# Antibody variants against an Aspergillus crystallin-domain protein

The target was a beta/gamma crystallin 'Greek key' domain-containing protein from Aspergillus.

Target sequence: MYTFRALSLLSTLLLVGLSGASTTTIGIETEEGSRSVQVPLNECHQLGEFEVYGVFISKTCRLFTGVGCTGRTTLLQAGQHSSSEAVYIDSLFCYP

Starting antibody Fv, numbered sequentially along each chain: VH: QITLKESGPTLVKPTQTLTLTCTVSGFSLTDRGVHWIRQPPGKALEWLGNIKKSGSTAYNAAFMSRLTITKDNSKNQVVLTMNNMDPVDTATYYCARRDYGSFSFDYWGQGTLVTVSS VL: DIQMTQSPSSLSASVGDRVTITCKASQDIEKYLAWYQQKPGKAPKLLIYDASSRATGVPDRFSGSGYGTDFTFTISSLQPEDIATYFCQQAFNVFSTFGQGTKLEIK

Computed backbone of the complex, before any changes:
Amino acid sequence: MYTFRALSLLSTLLLVGLSGASTTTIGIETEEGSRSVQVPLNECHQLGEFEVYGVFISKTCRLFTGVGCTGRTTLLQAGQHSSSEAVYIDSLFCYP
Amino acid sequence: QITLKESGPTLVKPTQTLTLTCTVSGFSLTDRGVHWIRQPPGKALEWLGNIKKSGSTAYNAAFMSRLTITKDNSKNQVVLTMNNMDPVDTATYYCARRDYGSFSFDYWGQGTLVTVSS
Amino acid sequence: DIQMTQSPSSLSASVGDRVTITCKASQDIEKYLAWYQQKPGKAPKLLIYDASSRATGVPDRFSGSGYGTDFTFTISSLQPEDIATYFCQQAFNVFSTFGQGTKLEIK
């Protein structure tokens, strides 16, 4: 099982969180570029299938390999996380 | 100059296997992946799948039971194999490169029309 | 699976007209939408990425706008060479989904 490690390669474009505690912005790094995604807090969110080499998160999030927060899971604290091999993600749950 | 070119048979009988080759130039398959996309006559484009620089693949679920994509980095070739062809699979088949960052397709082959009929 | 719906399916307009085509995504795809032009017998050509950014060499008369689920593609002044089918693509995730296209003809 691949694991994420903290690393310096994520683009740190200023991620401006939306007002209110209902969403967080995450950064996702893939083979074909990076993606900034708005994620609601405290509920399961479908990303659609990604193979990721890195994530930047400002909240604690649990990443899942299956739809609807099913399958194998990885719990990540806020920060930058990376992997030398792609990690498959389909859904996530981010905590306030 | 980045180019992609599809080659292979233009007529296939039902139940036969289609094999198409995409030959690339101007970039290395060790640096960038290649995507296969088809377009039935008068219909929308359908993404079939890709092969990544690492050699790993992803397939559209509608086709994954009969679709295989492979490559040879040294020959600059990506090969699409689609089993059990049916007349509904008649389409123009394209190989394309996805733009880094935008996830759009900025380089396309000219396409090859594959007709599936008795 | 993210579905893309375009309207109208076909459109006739005169040279010099402002042409507008819309695309709707079945879920929020933020800014991650592309627009393509396809002339008969040719491969698609990328015009717009990230909803509003023109690809290199694309004339200024082509523009795009939108965020979330609703997107608009505009030709500010239609030219005879703009006869083509135009379609959108969700560029949000790994799996590409395309709109069904809008066939544009000159009156």
């Amino acid at each position: 099982m691949y694991t994420f490690r903290a690393l310096s390669l994520l683009s740190t474009l200023l991620l401006v969180g939306l007002s209110g505690a209902s969403t967080t912005t995450i950064g996702i790094e893939t083979e074909e570029g990076s993606r900034s995604v708005q994620v609601p807090l405290n509920e399961c969110h479908q990303l659609g299938e990604f193979e990721v080499y890195g994530v930047f998160i400002s909240k604690t999030c649990r990443l899942f390999t299956g739809v609807g927060c099913t399958g194998r899971t990885t719990l990540l604290q806020a920060g930058q996380h990376s992997s030398s091999e792609a990690v498959y993600i389909d859904s996530l749950f981010c905590y306030p | 100059q980045i180019t992609l070119k599809e080659s292979g048979p233009t007529l296939v009988k039902p139940t036969q296997t289609l094999t198409l080759t995409c030959t690339v130039s101007g970039f290395s398959l060790t640096d960038r992946g290649v995507h296969w996309i088809r377009q039935p006559p008068g219909k929308a484009l359908e993404w079939l799948g890709n092969i990544k620089k690492s050699g790993s693949t992803a397939y559209n679920a509608a086709f994954m039971s009969r679709l295989t994509i492979t490559k040879d980095n040294s020959k600059n070739q990506v090969v699409l194999t689609m089993n059990n062809m049916d007349p509904v699979d008649t389409a123009t088949y394209y190989c394309a490169r996805r733009d880094y960052g935008s996830f759009s397709f900025d380089y396309w082959g000219q396409g090859t029309l594959v007709t599936v009929s008795s | 699976d993210i579905q893309m719906t375009q309207s109208p399916s076909s459109l006739s307009a005169s040279v010099g007209d402002r042409v507008t085509i819309t695309c709707k995504a079945s879920q929020d795809i933020e800014k991650y939408l592309a627009w393509y032009q396809q002339k008969p017998g040719k491969a698609p050509k990328l015009l717009i990425y990230d909803a509003s950014s023109r690809a290199t060499g694309v004339p200024d008369r082509f523009s795009g706008s939108g965020y979330g689920t609703d997107f608009t593609f505009t030709i500010s002044s239609l030219q005879p060479e703009d006869i083509a089918t135009y379609f959108c693509q969700q560029a949000f995730n790994v799996f590409s989904t395309f709109g069904q296209g809008t066939k544009l003809e000159i009156k």

The structures and binding outcomes described here were all predicted, with no laboratory measurements behind them.

## 1. VH Tyr100→Ser + VH Phe103→Leu

In CDR-H3, Tyr100 lay against target Glu31, Glu32 and Gly33, and Phe103 against target Glu32, Gly33 and Arg35. The variant ranked lower than the starting design, which remained the current lead. No reliable bound structure emerged. Replacing both rings probably reduced packing, though either mutation could have been responsible.

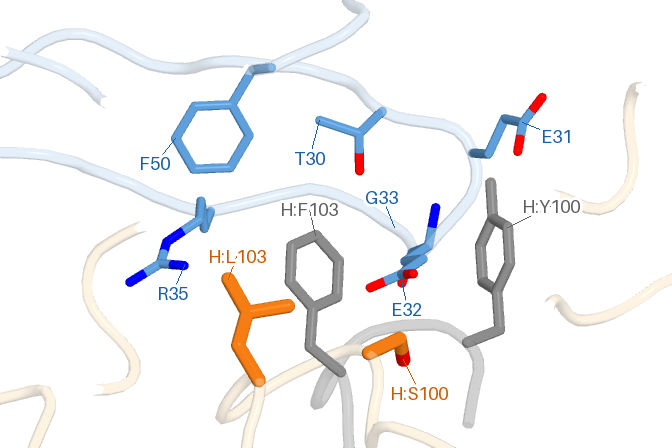
VH Tyr100→Ser + VH Phe103→Leu, with old side chains in gray, new ones in orange and target residues, including Glu31, Glu32 and Arg35, in blue. Here and below, any dashes link polar atoms that lie close in one sampled model; a bond that most other predictions lack is treated as absent in the text.

## 2. VL Ala91→Val + VL Phe92→Pro

Both CDR-L3 residues hydrogen-bonded through their backbones to target Arg35, and Phe92 also touched target Val37. The predicted effect was negative, and the new contacts were uncertain. Proline and beta-branched valine both restrict the backbone, so they may have bent the loop away from the arginine.

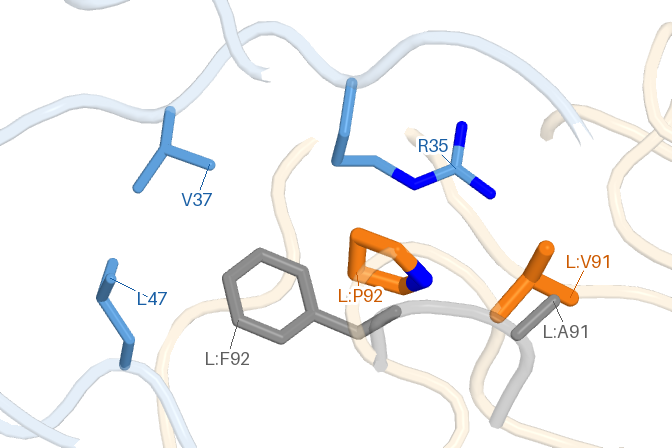
VL Ala91→Val + VL Phe92→Pro, overlaid on the current lead's pose near target Arg35, Val37 and Leu47.

## 3. VH Tyr100→Asn + VH Phe103→Leu

Together, the original rings covered target Glu31 through Gly33, as well as Arg35. The calculation disfavored this pair and gave no dependable placement. Asparagine is larger than serine but still small and polar, so lost aromatic surface was again a plausible cause.

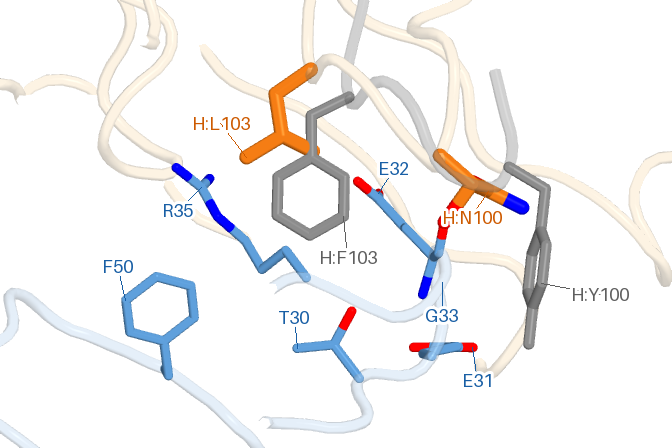
VH Tyr100→Asn + VH Phe103→Leu beside target Glu31, Glu32, Gly33 and Arg35.

## 4. VH Lys52→Tyr + VH Phe103→Gln

Lys52 in CDR-H2 touched target Glu31 and formed a salt bridge with target Glu51, while Phe103 rested on target Glu32, Gly33 and Arg35. The variant was expected to be a weaker binder than the current lead. Its geometry was unresolved, but it may have suffered from losing a positive charge beside acidic residues, losing the ring at VH 103, or both.

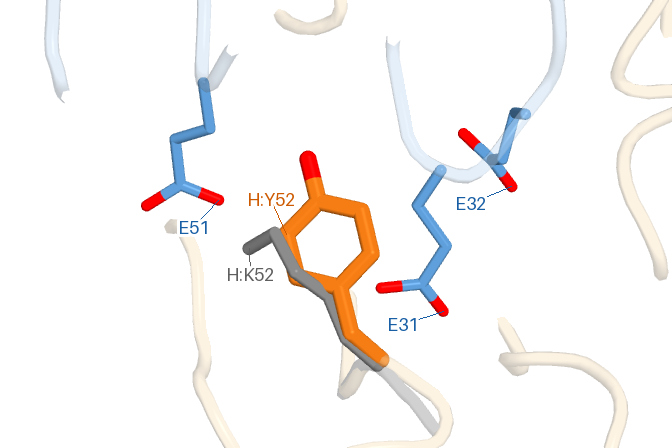
VH Lys52→Tyr, superimposed on the current lead's pose with target Glu31, Glu32 and Glu51.

## 5. VH Phe103→Leu + VL Tyr32→Asp

Both rings leaned on target Arg35, and Tyr32 in CDR-L1 also hydrogen-bonded to the backbone of target Ser36. This combination ranked lower, without a trustworthy model of the complex. Aspartate can pair with arginine, but any such attraction apparently failed to replace the aromatic packing.

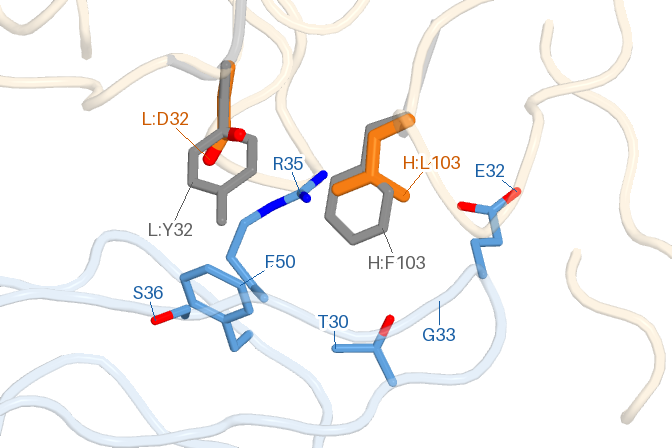
VH Phe103→Leu + VL Tyr32→Asp, overlaid on the current lead's pose near target Glu32, Arg35 and Ser36.

## 6. VH Phe103→Ser + VL Phe92→Met

VH Phe103 contacted target Glu32, Gly33 and Arg35; VL Phe92 touched target Val37 and held Arg35 through its backbone. The mutations had a negative predicted effect, and their contacts could not be assigned. Small serine and flexible methionine may have covered this strand less well than the rings had.

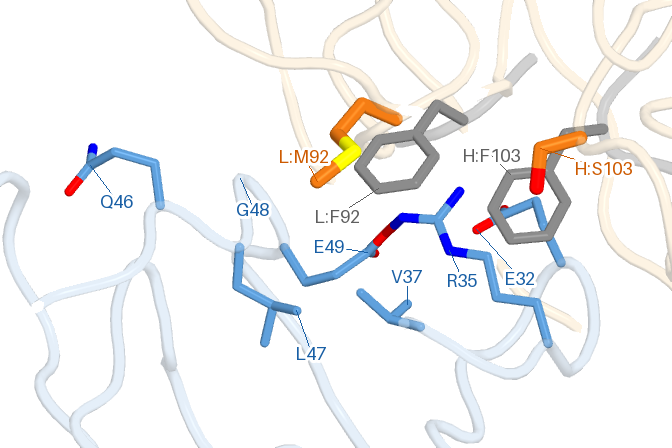
VH Phe103→Ser + VL Phe92→Met with target Glu32, Arg35, Val37 and Leu47.

## 7. VH Lys52→His + VL Glu30→Asn

VH Lys52 paired with target Glu51. VL Glu30, in CDR-L1, lay along target Val37 and Gln38 and hydrogen-bonded to the latter's backbone. The variant was disfavored by the calculation, which left its orientation uncertain. Mostly neutral histidine would be a poor salt-bridge partner, and the shorter asparagine might not reach the strand.

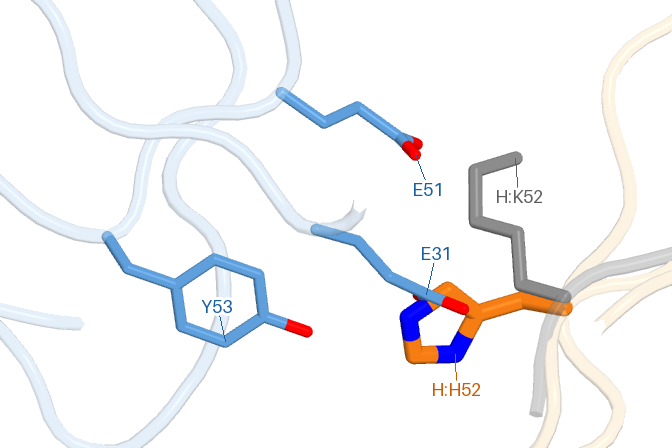
VH Lys52→His, placed on the current lead's pose beside target Glu31, Glu51 and Tyr53.

## 8. VH Lys52→Glu + VH Gly101→Lys

Lys52 sat against target Glu31 and Glu51, while the backbone of Gly101 in CDR-H3 hydrogen-bonded to target Glu32 and Arg35. Weaker binding was predicted, with no clear bound arrangement. Charge repulsion at VH 52 and crowding at VH 101 were both reasonable explanations.

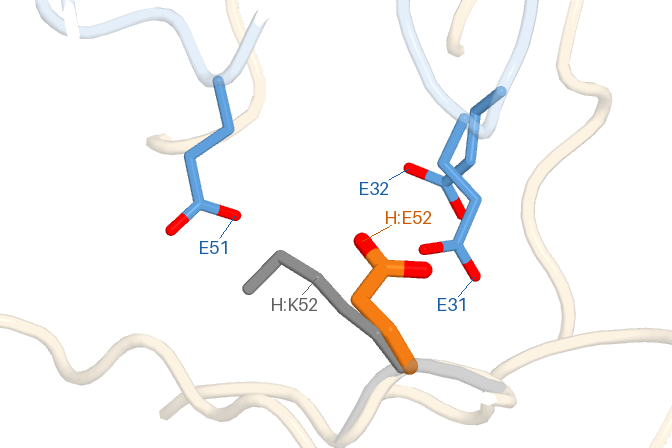
VH Lys52→Glu, overlaid on the current lead's pose among target Glu31, Glu32 and Glu51.

## 9. VH Lys53→Arg + VH Phe103→Tyr

Lys53 in CDR-H2 touched target Glu31 and hydrogen-bonded to it through its own backbone; Phe103 met target Glu32, Gly33 and Arg35. Although both mutations were conservative, the variant ranked lower. No reliable contacts were available to explain why.

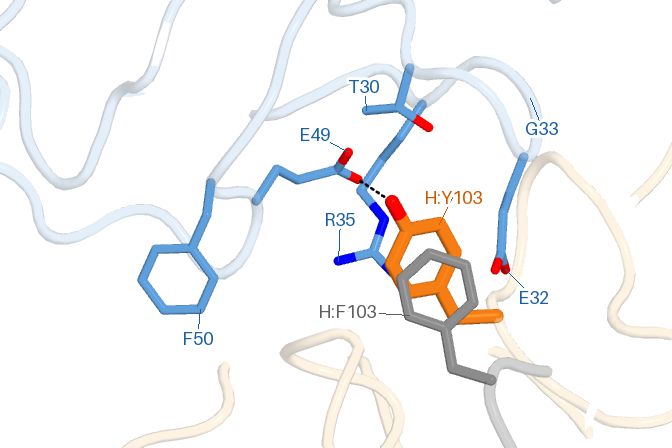
VH Phe103→Tyr near target Glu32, Gly33, Arg35 and Phe50.

## 10. VH Ala58→Tyr + VL Phe95→Arg

Ala58 in CDR-H2 had no consistent contact with the target, and Phe95 in CDR-L3 rested against target Glu49. This variant ranked far higher and became the current lead, carrying both mutations forward.

VH Tyr58 hydrogen-bonded to target Glu49 and packed against it and target Tyr88, while VL Arg95 kept the contact with Glu49. VL Asn93 now touched that glutamate too, and VL Val94 formed a backbone-to-backbone hydrogen bond with it. VL Gln27 also bonded to the backbone of target Leu47. A hydroxyl donor and a positive charge probably suited this acidic patch, although the comparison could not divide the credit.

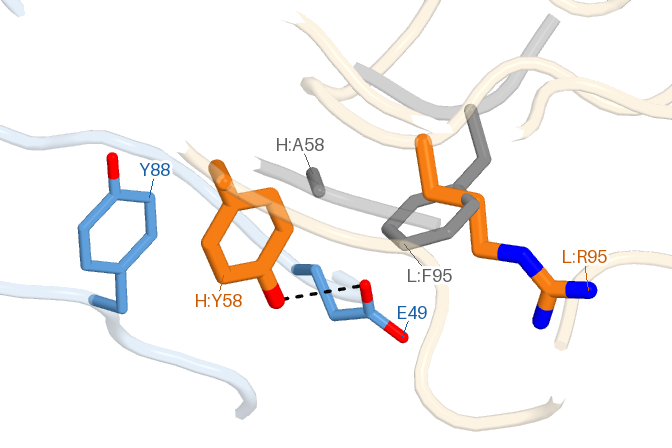
VH Ala58→Tyr + VL Phe95→Arg with target Glu49 and Tyr88.

## 11. VH Lys52→Phe

In the current lead, Lys52 touched target Glu31, formed a salt bridge with target Glu51 and hydrogen-bonded to target Tyr88. The predicted effect was strongly negative, and the complex could not be modelled with confidence. This single mutation isolated the lysine's importance. Like tyrosine, histidine and glutamate before it, phenylalanine lacked the firm positive charge that this site seemed to need.

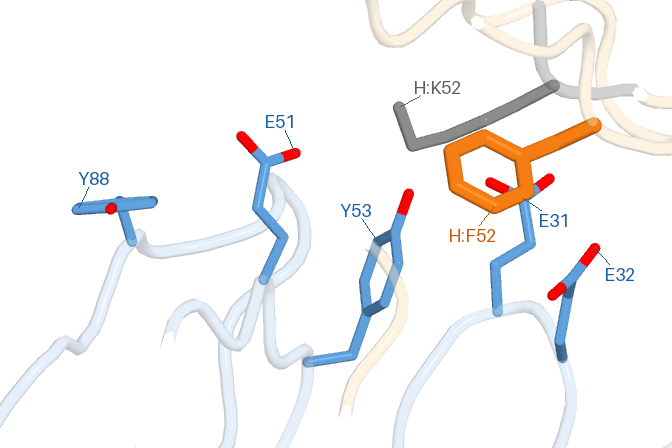
VH Lys52→Phe among target Glu31, Glu51, Tyr53 and Tyr88.

## 12. VH Tyr58→Ala

Tyr58 hydrogen-bonded to target Glu49 and lay against it and target Tyr88. Restoring alanine was disfavored by the calculation, so tyrosine stayed. Alanine made no lasting contact, and packing was also lost between VH Lys52 and target Glu51, VH Phe103 and target Thr30, and VL Val94 and target Glu49. The tyrosine therefore contributed in its own right, perhaps partly by steadying the surrounding interface.

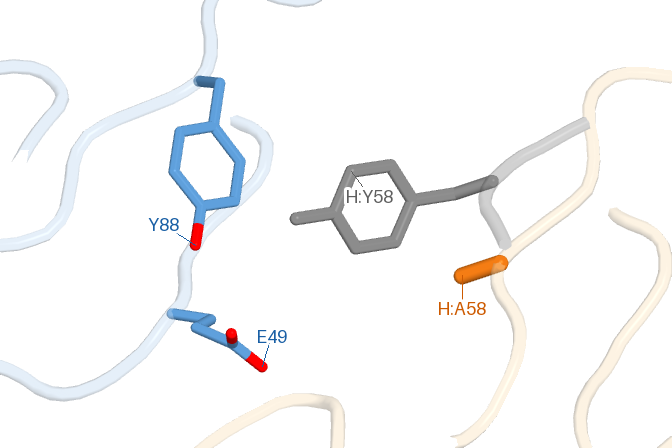
VH Tyr58→Ala beside target Glu49 and Tyr88.

## 13. VH Ser54→Asn + VH Tyr100→Ala

Ser54 in CDR-H2 only grazed target Glu31, while Tyr100 covered target Glu32 and Gly33. The variant was expected to be a stronger binder and became the current lead with both mutations.

VH Asn54 brushed target Tyr53, and VH Ala100 had only marginal contact with target Glu32. VL Asn93 gained a hydrogen bond to the backbone of target Gly48, and VL Val94 reached target Tyr88. Meanwhile, VH Tyr58 lost its packing with target Glu49, as did VH Phe103 with target Gly33. A small shift toward CDR-L3 may have helped, but these mixed changes gave no clear explanation. Since the Tyr100 ring was dispensable here, Phe103→Leu became the likelier cause of the losses in variants 1 and 3.

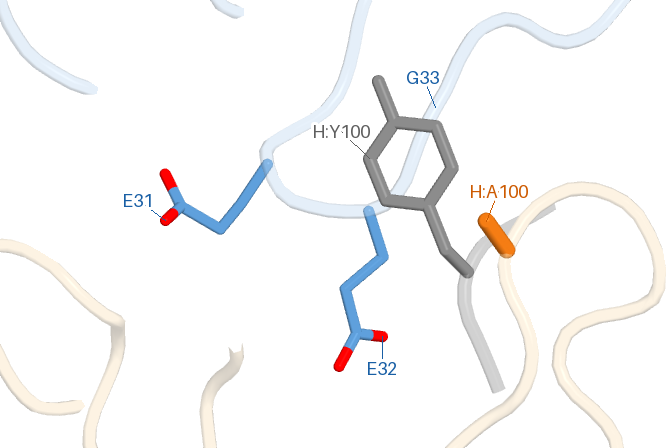
VH Tyr100→Ala next to target Glu31, Glu32 and Gly33.

## 14. VH Ser102→Asn + VH Phe103→Arg

The backbone of Ser102 in CDR-H3 hydrogen-bonded to target Arg35, and Phe103 contacted target Thr30, Glu32 and Arg35. The pair ranked far lower than the current lead and yielded no credible bound structure. The new arginine may have repelled target Arg35, though the asparagine could also have disturbed the loop.

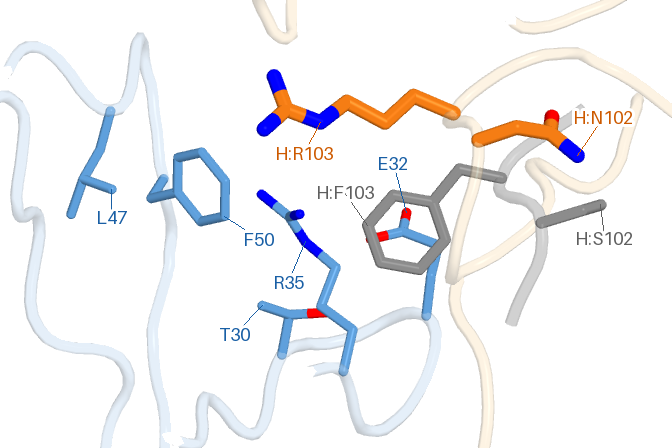
VH Ser102→Asn + VH Phe103→Arg near target Thr30, Glu32 and Arg35.

## 15. VL Val94→Ser

Val94 in CDR-L3 shared a backbone-to-backbone hydrogen bond with target Glu49 and pressed against target Glu49, Glu51 and Tyr88. The predicted effect was positive, making this variant the current lead.

Serine kept the backbone bond, touched target Phe50 and Glu51, and added a hydrogen bond to the backbone of Glu51. A small hydroxyl-bearing side chain probably suited this polar strand better than valine did. Elsewhere, VH His35, Tyr58 and Phe103 gained packing with target Glu32, Glu51 and Gly33, respectively. VH Lys52 lost its hydrogen bond to target Tyr88, and VH Arg98 and Phe103 lost packing with target Glu32 and Thr30, respectively.

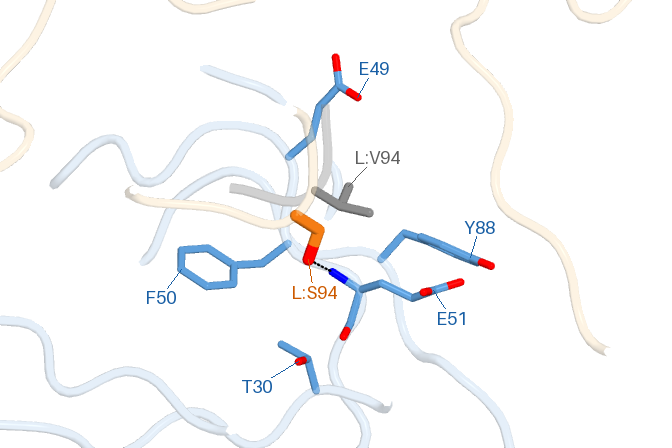
VL Val94→Ser with target Glu49, Phe50, Glu51 and Tyr88.

## 16. VH Ser102→Gly + VL Glu30→Val

VH Ser102 now made only glancing contact with target Arg35. VL Glu30 still lay along target Val37 and Gln38, bonded to the latter's backbone. The calculation strongly disfavored the variant, and its interface was unresolved. Valine could not supply that side-chain hydrogen bond, and glycine may have loosened CDR-H3; either might explain the drop.

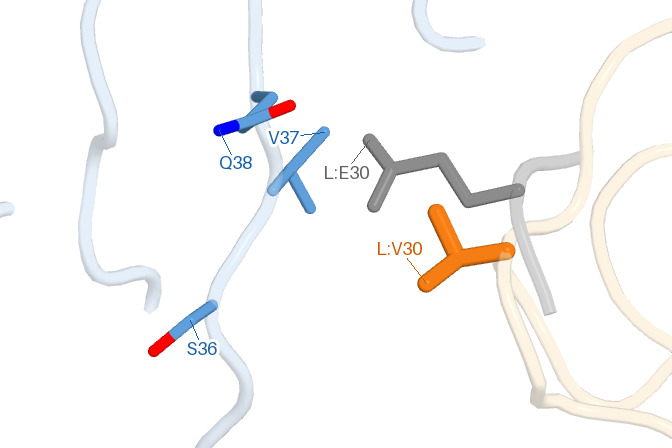
VL Glu30→Val alongside target Ser36, Val37 and Gln38.

## 17. VH Thr57→Arg + VH Phe103→Arg

Thr57 in CDR-H2 skimmed target Glu51, while Phe103 lay over target Gly33, Ser34 and Arg35. A much weaker binder was predicted, and no dependable contacts emerged. Arginine at VH 103, shared with variant 14, was the likelier culprit, although it was never tested alone.

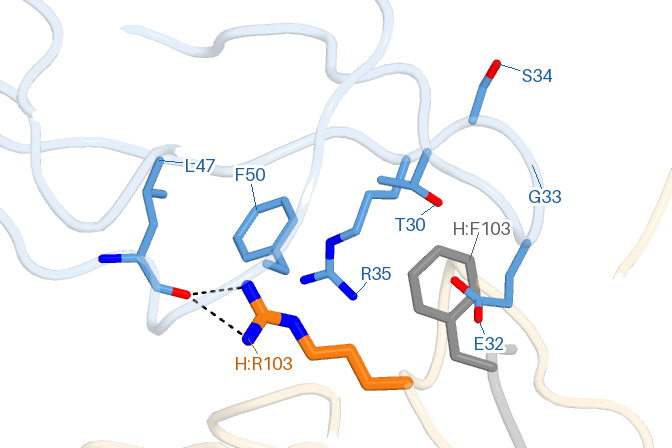
VH Phe103→Arg near target Glu32, Gly33, Ser34 and Arg35.

## The final design and what the target wants

Variant 15 was the best overall and ranked far higher than the start. It carried VH Ser54→Asn + VH Ala58→Tyr + VH Tyr100→Ala + VL Val94→Ser + VL Phe95→Arg.

Final sequence: VH: QITLKESGPTLVKPTQTLTLTCTVSGFSLTDRGVHWIRQPPGKALEWLGNIKKNGSTYYNAAFMSRLTITKDNSKNQVVLTMNNMDPVDTATYYCARRDAGSFSFDYWGQGTLVTVSS VL: DIQMTQSPSSLSASVGDRVTITCKASQDIEKYLAWYQQKPGKAPKLLIYDASSRATGVPDRFSGSGYGTDFTFTISSLQPEDIATYFCQQAFNSRSTFGQGTKLEIK

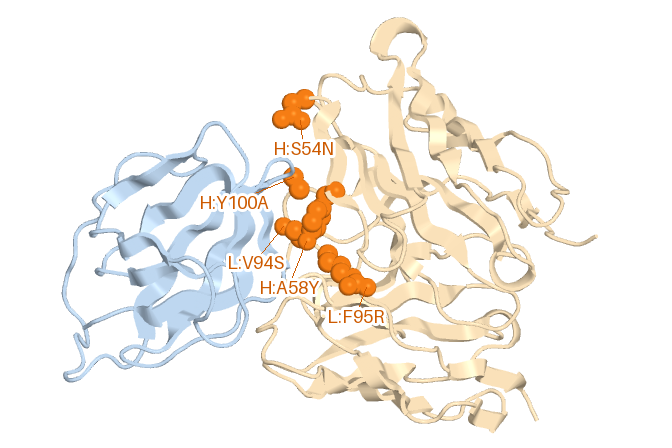
The whole final complex, with the target in pale blue, the binder in pale orange and side chains that differ from the start as orange spheres.

The predictions favored positive charges and hydrogen-bond donors facing the target's glutamates. In the final model, VH Lys52 formed a salt bridge with target Glu51, VH Arg98 with target Glu32, and VL Arg95 with target Glu49. VH His35 also hydrogen-bonded to target Glu32. Single mutations gave the firmest support to lysine at VH 52, tyrosine at VH 58 and small, polar serine at VL 94. VL Arg95, VH Asn54 and VH Ala100 were favored only as members of pairs.

Along the target strand from Gly33 to Gln38, the predictions favored keeping aromatic rings at VH 103, VL 32 and VL 92, a hydrogen-bonding glutamate at VL 30, and small residues at VH 101 and VL 91, whose backbones held target Arg35. This evidence came from paired mutations and was less certain. The changes to avoid were removing the positive charge at VH 52, trimming VH Tyr58 to alanine, and probably replacing VH Phe103, since every variant that did so ranked lower, even with tyrosine in its place.